The target is a GIY-YIG domain-containing protein. Its site, largely a helix and the neighboring loops, faces the heavy and light variable domains of an antibody.

Target sequence: MRIRQPCVYILASGRNGTLYTGVTSNLPARIWQHRNDVVEGFSHRYQVHMLVWYEVHELMESAISREKAIKKWNRAWKLGLIEKTNPCWCDLYPDLIP

Starting antibody: VH: QVQLVQSGAEVKKPGASVKVSCKASGYTLSGYLIHWVRQAPGQGLEWIGEFVTARNRANYNEKFKSKATMTVDTSTNTAYMELSSLRSEDTAVYYCASLKFKGENELNYYWGQGTLVTVSS VL: DIQMTQSPSSLSASVGDRVTITCSASSSVFVIYWYQQKPGKAPKLLIYDADKLQSGVPSRFSGSGSGTDYTFTISSLQPEDIATYYCQQLLYPPRTFGQGTKVEIK

A model of the two together, with the target as the first chain:
């Protein structure tokens, strides 16, 4: 499925690994950028590539607000969010590819 | 001034090797994906492979896996591609290009000017 | 390998005409770049991710499409647009190019 709606997402370096929270208007393309090591910043420096969680929003404003909130959470809350819907820490990227 | 400058044209005999250099100025190749592309006279573009600087690893088009070797020297900010066992059909202009996303909608993408490699007896 | 097939292979049009080039992939892709190449020059990126205009590229250039079928459009052809245009998929290595479309002015 190709998602062109605003999304908030979490990347991980592996199970219980380093986490990165982001927001995008084009989730498949943005995850492709991370996985191909062509991005600037935190996820590139720490090689955080695995999509472990995302949330679709109707409005970019809503996604940005959610992203800002999640970024302020302590690690335990982020892990809880991931494990609620993705307890296996499965890579969700294949679900975005046609 | 941001640019990607390649080494000069080469004339080689069949069986020889050539090493094409690709030096970045005004920015650091670190964190960039570096593509190598060739174009035979009057022909289209053909992807040879890429070097993932973040992983220090090359991914080759299977067609070129035994012919091309790609490296990056971070101390000189220069990418290299060596072509071995040259044949006349390897006559082409060889381009390097580097790309990196500064943000999801901000793409830095730079091409070298090309290096003509002529293989003739 | 994902094969990219461009159509037409060449075309001739008048200044001001709308020009359309298509690129068909052998399997579904969503990372498509479009390039302009003038004789003796390196390719220049015009469009990335199928429909995003690269910085500094005139707005008469656009891209669209999804799945296997992608379209590149010049809304009003200008004399300086004489070139060969290429599509490329970058979803998976090998990052294959289309065979190119040569655009000329009548």
């Amino acid at each position: 499925m190709r998602i062109r709606q605003p999304c908030v997402y979490i990347l991980a370096s592996g199970r219980n690994g380093t986490l990165y929270t982001g927001v995008t208007s084009n989730l498949p393309a943005r995850i492709w950028q991370h996985r191909n090591d062509v991005v600037e910043g935190f996820s590139h420096r720490y090689q955080v590539h695995m999509l472990v969680w995302y949330e679709v929003h109707e409005l970019m404003e809503s996604a940005i607000s959610r992203e800002k909130a999640i970024k302020k959470w302590n690690r335990a809350w982020k892990l809880g969010l991931i494990e609620k819907t993705n307890p296996c820490w499965c890579d969700l990227y294949p679900d975005l590819i046609p | 001034q941001v640019q990607l400058v390649q080494s000069g044209a080469e004339v080689k005999k069949p069986g020889a090797s050539v090493k094409v250099s690709c030096k970045a100025s005004g920015y650091t190749l670190s964190g960039y994906l570096i593509h190598w592309v060739r174009q035979a006279p009057g022909q289209g573009l053909e992807w040879i492979g890429e070097f993932v600087t973040a992983r220090n690893r090359a991914n080759y088009n299977e067609k070129f896996k035994s012919k091309a070797t790609m490296t990056v020297d971070t101390s000189t900010n220069t990418a290299y591609m060596e072509l071995s066992s040259l044949r006349s059909e390897d006559t082409a202009v060889y381009y390097c290009a580097s790309l990196k996303f500064k943000g999801e909608n901000e793409l830095n993408y730079y091409w070298g000017q090309g290096t003509l490699v002529t293989v003739s007896s | 390998d994902i094969q990219m097939t461009q159509s037409p292979s060449s075309l001739s049009a008048s200044v001001g005409d709308r020009v359309t080039i298509t690129c068909s992939a052998s399997s579904s892709v969503f990372v498509i770049y479009w390039y302009q190449q003038k004789p003796g020059k390196a390719p220049k990126l015009l469009i990335y991710d199928a429909d995003k205009l690269q910085s500094g590229v005139p707005s008469r250039f656009s891209g669209s499409g999804s799945g296997t079928d992608y379209t590149f459009t010049i809304s009003s052809l200008q004399p300086e647009d004489i070139a060969t245009y290429y599509c490329q998929q970058l979803l998976y290595p090998p990052r294959t190019f289309g065979q190119g479309t040569k655009v000329e002015i009548k």

Residues are numbered sequentially along each chain, not by an antibody scheme. All structures and binding outcomes here are computed, and none is measured.

Light-chain Ser28 rests against target Pro98, while light-chain Tyr33 grazes target Trp32. What happens when S28D and Y33Q are made together?

Predicted affinity falls. Asp28 keeps the proline contact and forms a salt bridge with target Arg2, but Gln33 has no lasting partner. Losing the aromatic ring may outweigh the new bridge, though neither swap is tested alone.

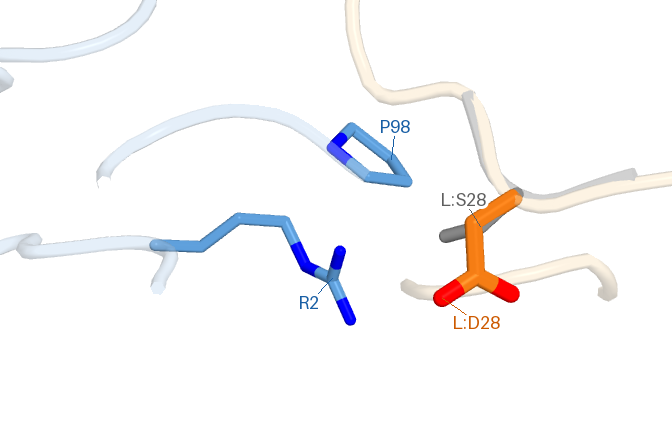
Light-chain S28D beside target Arg2 and Pro98, with the old side chain gray, the new one orange and target residues blue. Here and below, any dashes link polar atoms that lie close in one sampled model; the text counts only contacts that most of the models share.

Heavy-chain Tyr32 makes no sustained contact with the target. What does Y32S do?

The modelled interaction gets stronger, and this mutant becomes the best design so far. Ser32 is no more engaged, and heavy-chain Lys100 even loses its salt bridge to target Glu40, so the contacts do not explain the gain.

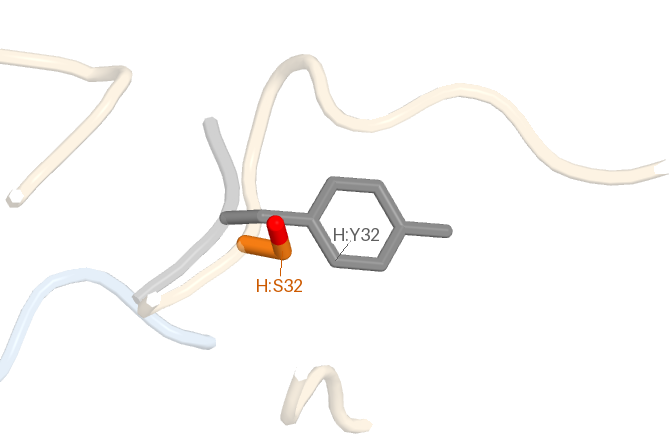
Heavy-chain Y32S, with no target residue near enough to draw.

Light-chain Arg95 hydrogen-bonds to target Asn36. With Y32S carried forward, how does R95W fare?

Predicted affinity drops. Trp95 lies against target Trp32, but the Asn36 bond disappears, as does the bond from the light-chain Leu91 backbone to Trp32. Added aromatic contact seems a poor trade for these polar links.

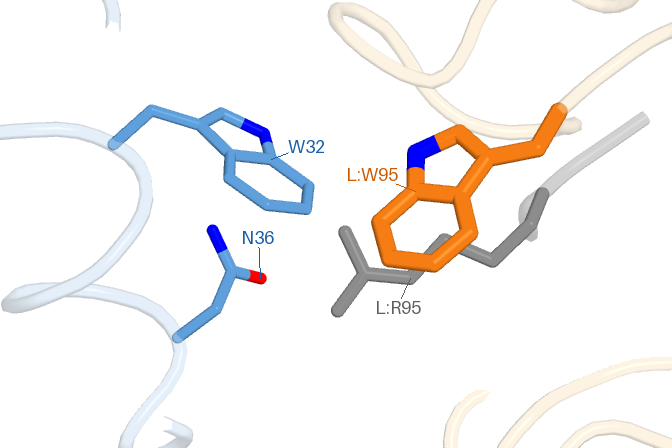
Light-chain R95W with target Trp32 and Asn36.

Light-chain Phe30 touches target Arg2, Pro28, Trp32, Tyr93 and Ile97. What if F30M is paired with light-chain R95V, at the position that bonds to target Asn36?

The modelled interaction gets far weaker, and the antibody shifts on the target. Met30 touches Pro28 and bonds through its backbone to target Asn26, while Val95 finds no steady partner. Removing both the ring and the arginine probably unseats the original arrangement.

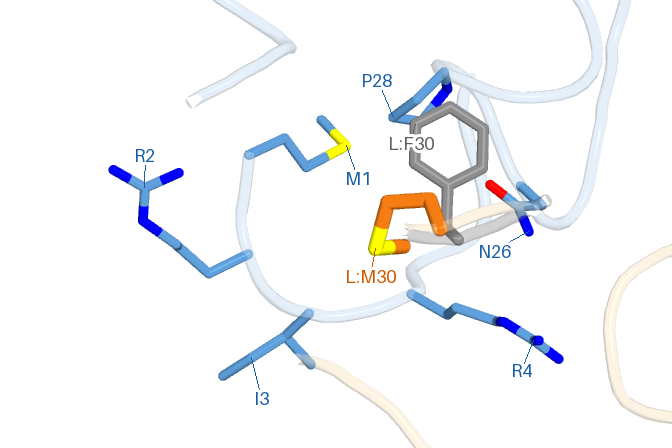
Light-chain F30M, with the old binder overlaid on the new pose, near target Arg2, Arg4, Asn26 and Pro28.

Heavy-chain Leu99 sits against target Val38, and light-chain Val31 against target Trp32. What follows from L99P with V31I?

Predicted affinity rises, and both swaps join the best design so far. Ile31 keeps Trp32 and also reaches target Ala29, whereas Pro99 only brushes Val38. The larger isoleucine may cover the helix better, and proline may stiffen its loop, but the credit cannot be divided.

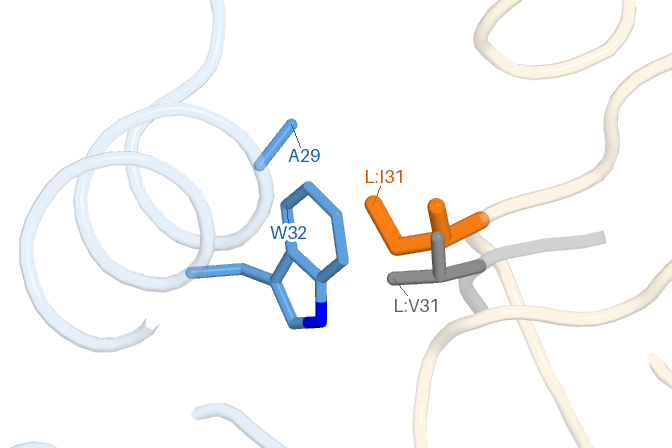
Light-chain V31I with target Ala29 and Trp32.

Light-chain Leu91 contacts target Pro98, and its backbone hydrogen-bonds to target Trp32. What is the effect of L91N?

Predicted affinity falls sharply. Asn91 retains only a faint contact with Trp32, and neighboring light-chain Tyr92 loses its bond to the Pro98 backbone. A nonpolar side chain against the proline likely helps hold this loop where its hydrogen bonds can form.

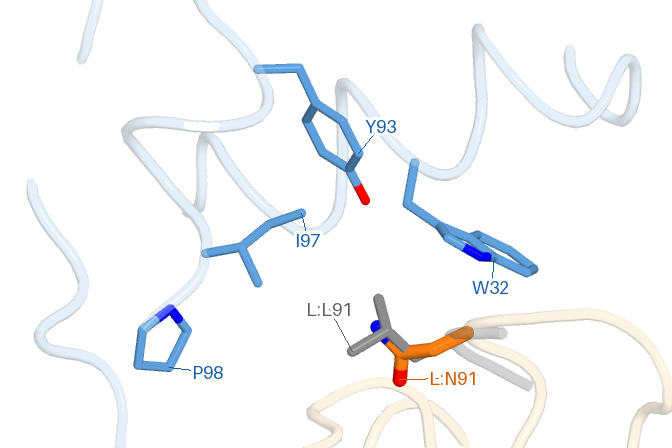
Light-chain L91N among target Trp32, Tyr93, Ile97 and Pro98.

Light-chain Phe30 now lies against target Pro28, Ile97 and Pro98. How does F30I compare?

The modelled interaction weakens. Ile30 reaches both prolines but not Ile97, and a new bond from light-chain Asp49 to target Gln33 does not compensate. The broad ring apparently spans this nonpolar patch better than a branched chain.

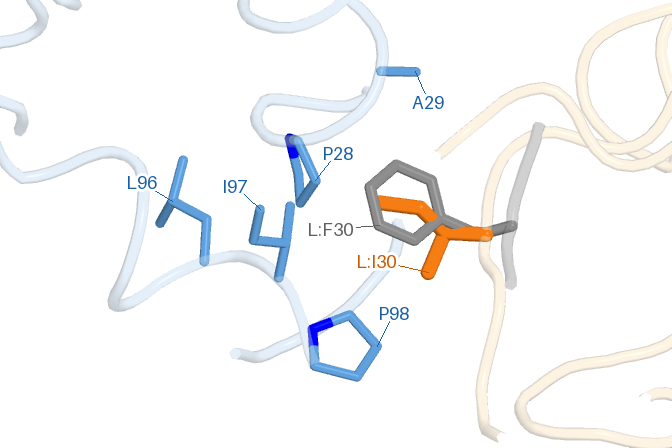
Light-chain F30I near target Pro28, Ile97 and Pro98.

Heavy-chain Lys102 leans on target Glu40. What happens when K102R accompanies light-chain F30L, at the same patch of target prolines and Ile97?

This mutant has lower predicted affinity. Arg102 hardly meets Glu40, and Leu30 holds Ile97 and Pro98 but gives up Pro28. Either swap could be responsible, although leucine, like isoleucine, covers only part of what phenylalanine does.

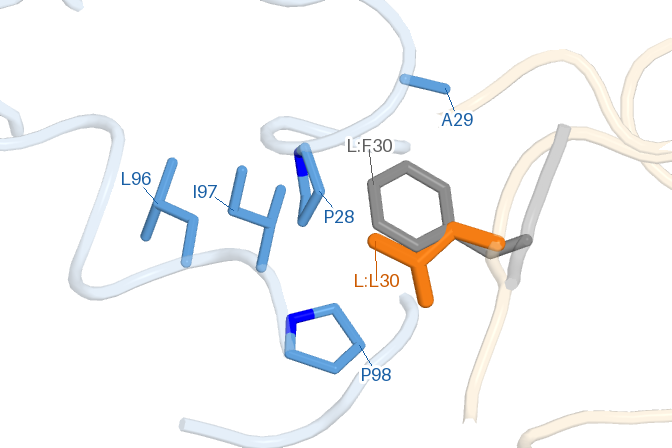
Light-chain F30L near target Pro28, Ile97 and Pro98.

Heavy-chain Ser30 just skims target His44. What does S30I bring?

Predicted affinity is essentially unchanged, and the swap is not kept. Ile30 makes no persistent target contact, which suggests that this position lies outside the working interface.

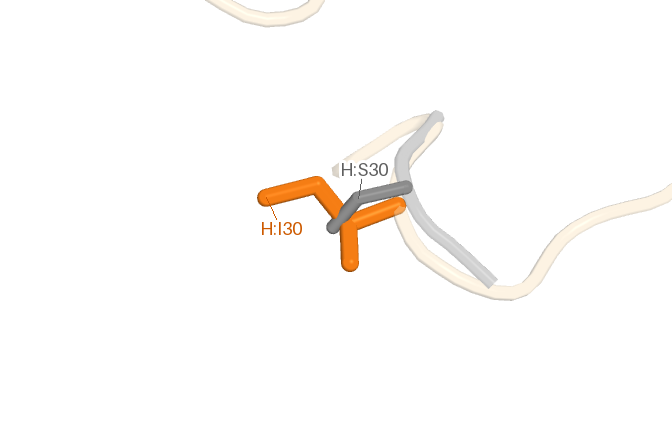
Heavy-chain S30I, with no target residue close enough to show.

Heavy-chain Glu104 hydrogen-bonds to target Thr24 and to both the side chain and backbone of target Ser25. It also lies against target Arg30, while its own backbone bonds to target Gln33. How does E104N fare?

The modelled interaction becomes much weaker. Asn104 keeps Thr24 and Arg30 and bonds to the backbone of target Val23, but the Ser25 and Gln33 bonds are gone. The shorter, neutral amide probably cannot match the reach and charge of glutamate.

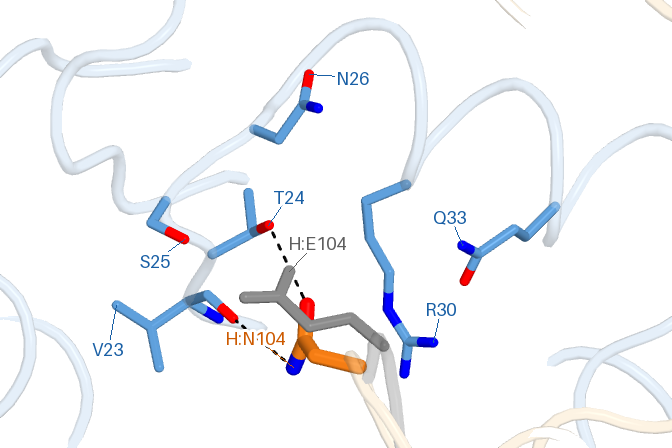
Heavy-chain E104N with target Val23, Thr24, Ser25, Arg30 and Gln33.

Heavy-chain Arg55 forms a salt bridge with target Asp37 and hydrogen-bonds to target His49 and the Arg35 backbone. Heavy-chain Ser32 grazes the same aspartate. What do S32H and R55W do together?

Predicted affinity drops steeply. His32 remains marginal, and Trp55 keeps only a glancing contact with His49. Loss of the arginine's charge and hydrogen bonds is the likelier cause, though the histidine may contribute.

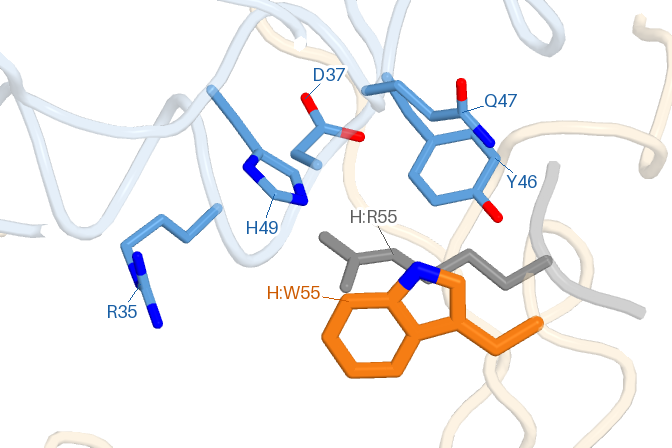
Heavy-chain R55W near target Arg35, Asp37, Tyr46 and His49.

Heavy-chain Val52 rests on target Asp37. What is the result of V52K?

The modelled interaction strengthens, making this mutant the best design so far. Lys52 lies along target Asn36 and Asp37 and bonds to the target Arg35 backbone. Heavy-chain Ala54 and Arg55 now meet target Tyr46, although the bonds from Arg55 to target His49 and from light-chain Leu91 to target Trp32 lapse. A long, positive side chain plausibly suits this region of backbone carbonyls and aspartate better than valine.

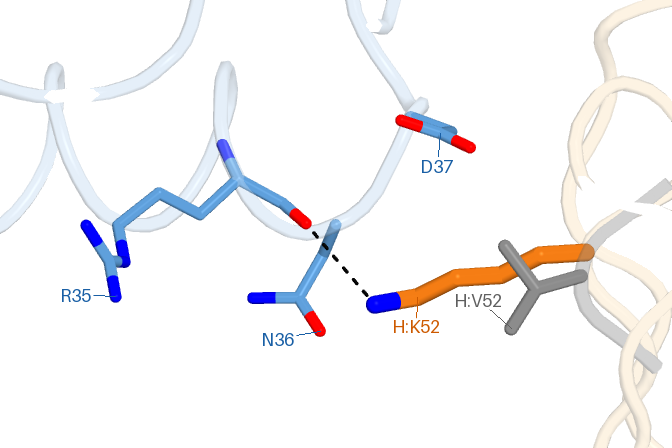
Heavy-chain V52K with target Arg35, Asn36 and Asp37.

Heavy-chain Pro99 lightly touches target Val38, as light-chain Tyr33 does target Trp32. What happens with P99K and Y33D?

There is a large fall in predicted affinity. Lys99 still only brushes Val38, and Asp33 has no stable contact. Heavy-chain Lys52 gains a salt bridge to target Asp37, but both it and heavy-chain Arg55 release the target Arg35 backbone. The new charges may disturb the loops indirectly, with neither swap isolated as the cause.

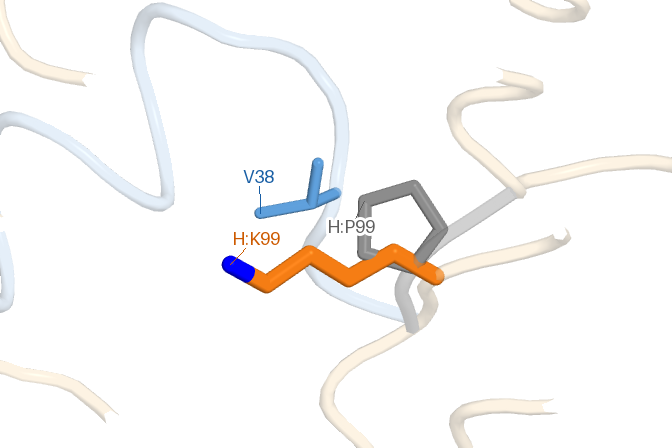
Heavy-chain P99K beside target Val38.

Heavy-chain Glu104 still bonds to target Thr24, Ser25 and Gln33 and touches target Arg30. How does the nonpolar swap E104I compare?

The modelled interaction gets weaker. Ile104 settles against target Val23 and makes none of the glutamate's hydrogen bonds. Both replacements tried here lose Ser25 and Gln33, supporting the inference that this polar network matters.

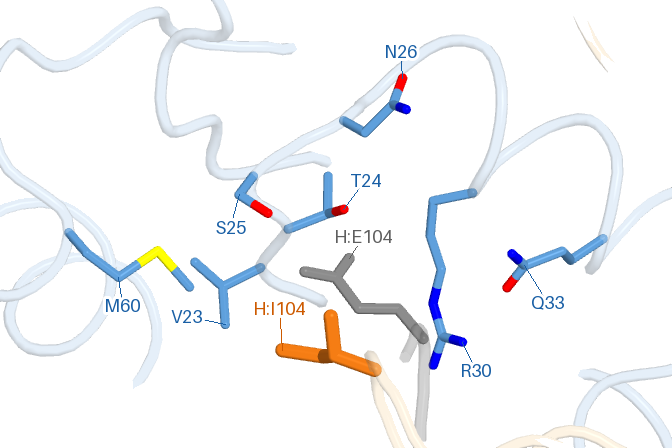
Heavy-chain E104I with target Val23, Thr24, Ser25, Arg30 and Gln33.

Heavy-chain Arg55 now pairs with target Asp37 and bonds to the backbones of target Arg35 and Tyr46. Light-chain Asp51 forms a salt bridge with target Arg4. What follows from R55Y with D51M?

Predicted affinity falls a long way. Tyr55 contacts target Asp37, Gln47 and His49, hydrogen-bonding to the histidine, while Met51 scarcely reaches Arg4. Neutral side chains seem unable to replace the lost salt bridges, though the cost of each swap is unknown.

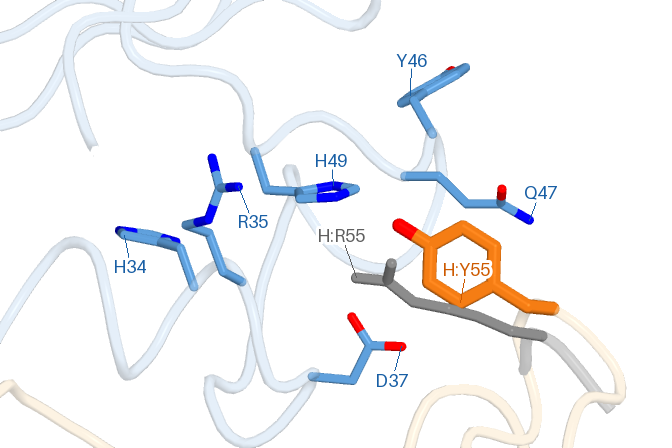
Heavy-chain R55Y near target Arg35, Asp37, Tyr46, Gln47 and His49.

The best design overall carries heavy-chain Y32S, V52K and L99P with light-chain V31I. Its predicted affinity is far above that of the starting antibody, and its interface is modelled with confidence.

Final antibody: VH: QVQLVQSGAEVKKPGASVKVSCKASGYTLSGSLIHWVRQAPGQGLEWIGEFKTARNRANYNEKFKSKATMTVDTSTNTAYMELSSLRSEDTAVYYCASPKFKGENELNYYWGQGTLVTVSS VL: DIQMTQSPSSLSASVGDRVTITCSASSSVFIIYWYQQKPGKAPKLLIYDADKLQSGVPSRFSGSGSGTDYTFTISSLQPEDIATYYCQQLLYPPRTFGQGTKVEIK

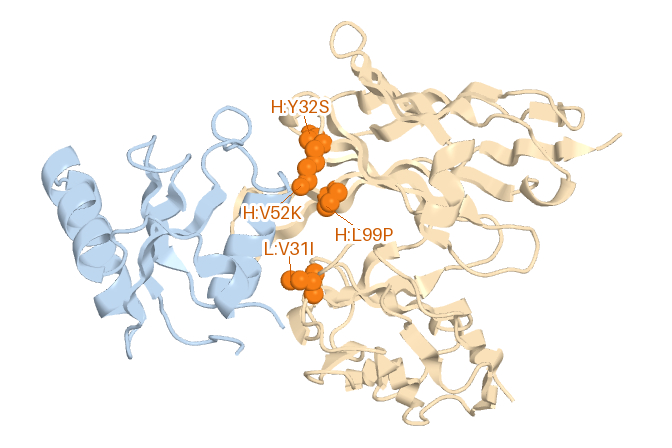
The whole final complex, with the target pale blue, the binder pale orange and side chains that differ from the start as orange spheres.

On the heavy chain, the predictions favor long, positive side chains, Lys52 and Arg55, around target Asp37 and the nearby backbone, and Glu104 at target Thr24 and Ser25. Heavy-chain Phe101, never varied, adds backbone bonds to target Val38 and Glu40. Serine is preferred to tyrosine at heavy-chain position 32, for reasons the contacts leave open.

On the light chain, they favor nonpolar cover: aromatic Phe30 across target Pro28, Ile97 and Pro98, and Leu91 against Pro98. Light-chain Ile31, on target Ala29 and Trp32, is supported only together with heavy-chain Pro99. The favored designs also keep light-chain Arg95 at target Asn36 and light-chain Asp51 at target Arg4.

The predictions argue against trading these charged residues for aromatic or other neutral ones, replacing the light-chain Phe30 ring with an aliphatic chain, making light-chain Leu91 polar, or placing charges at heavy-chain 99 and light-chain 33 together.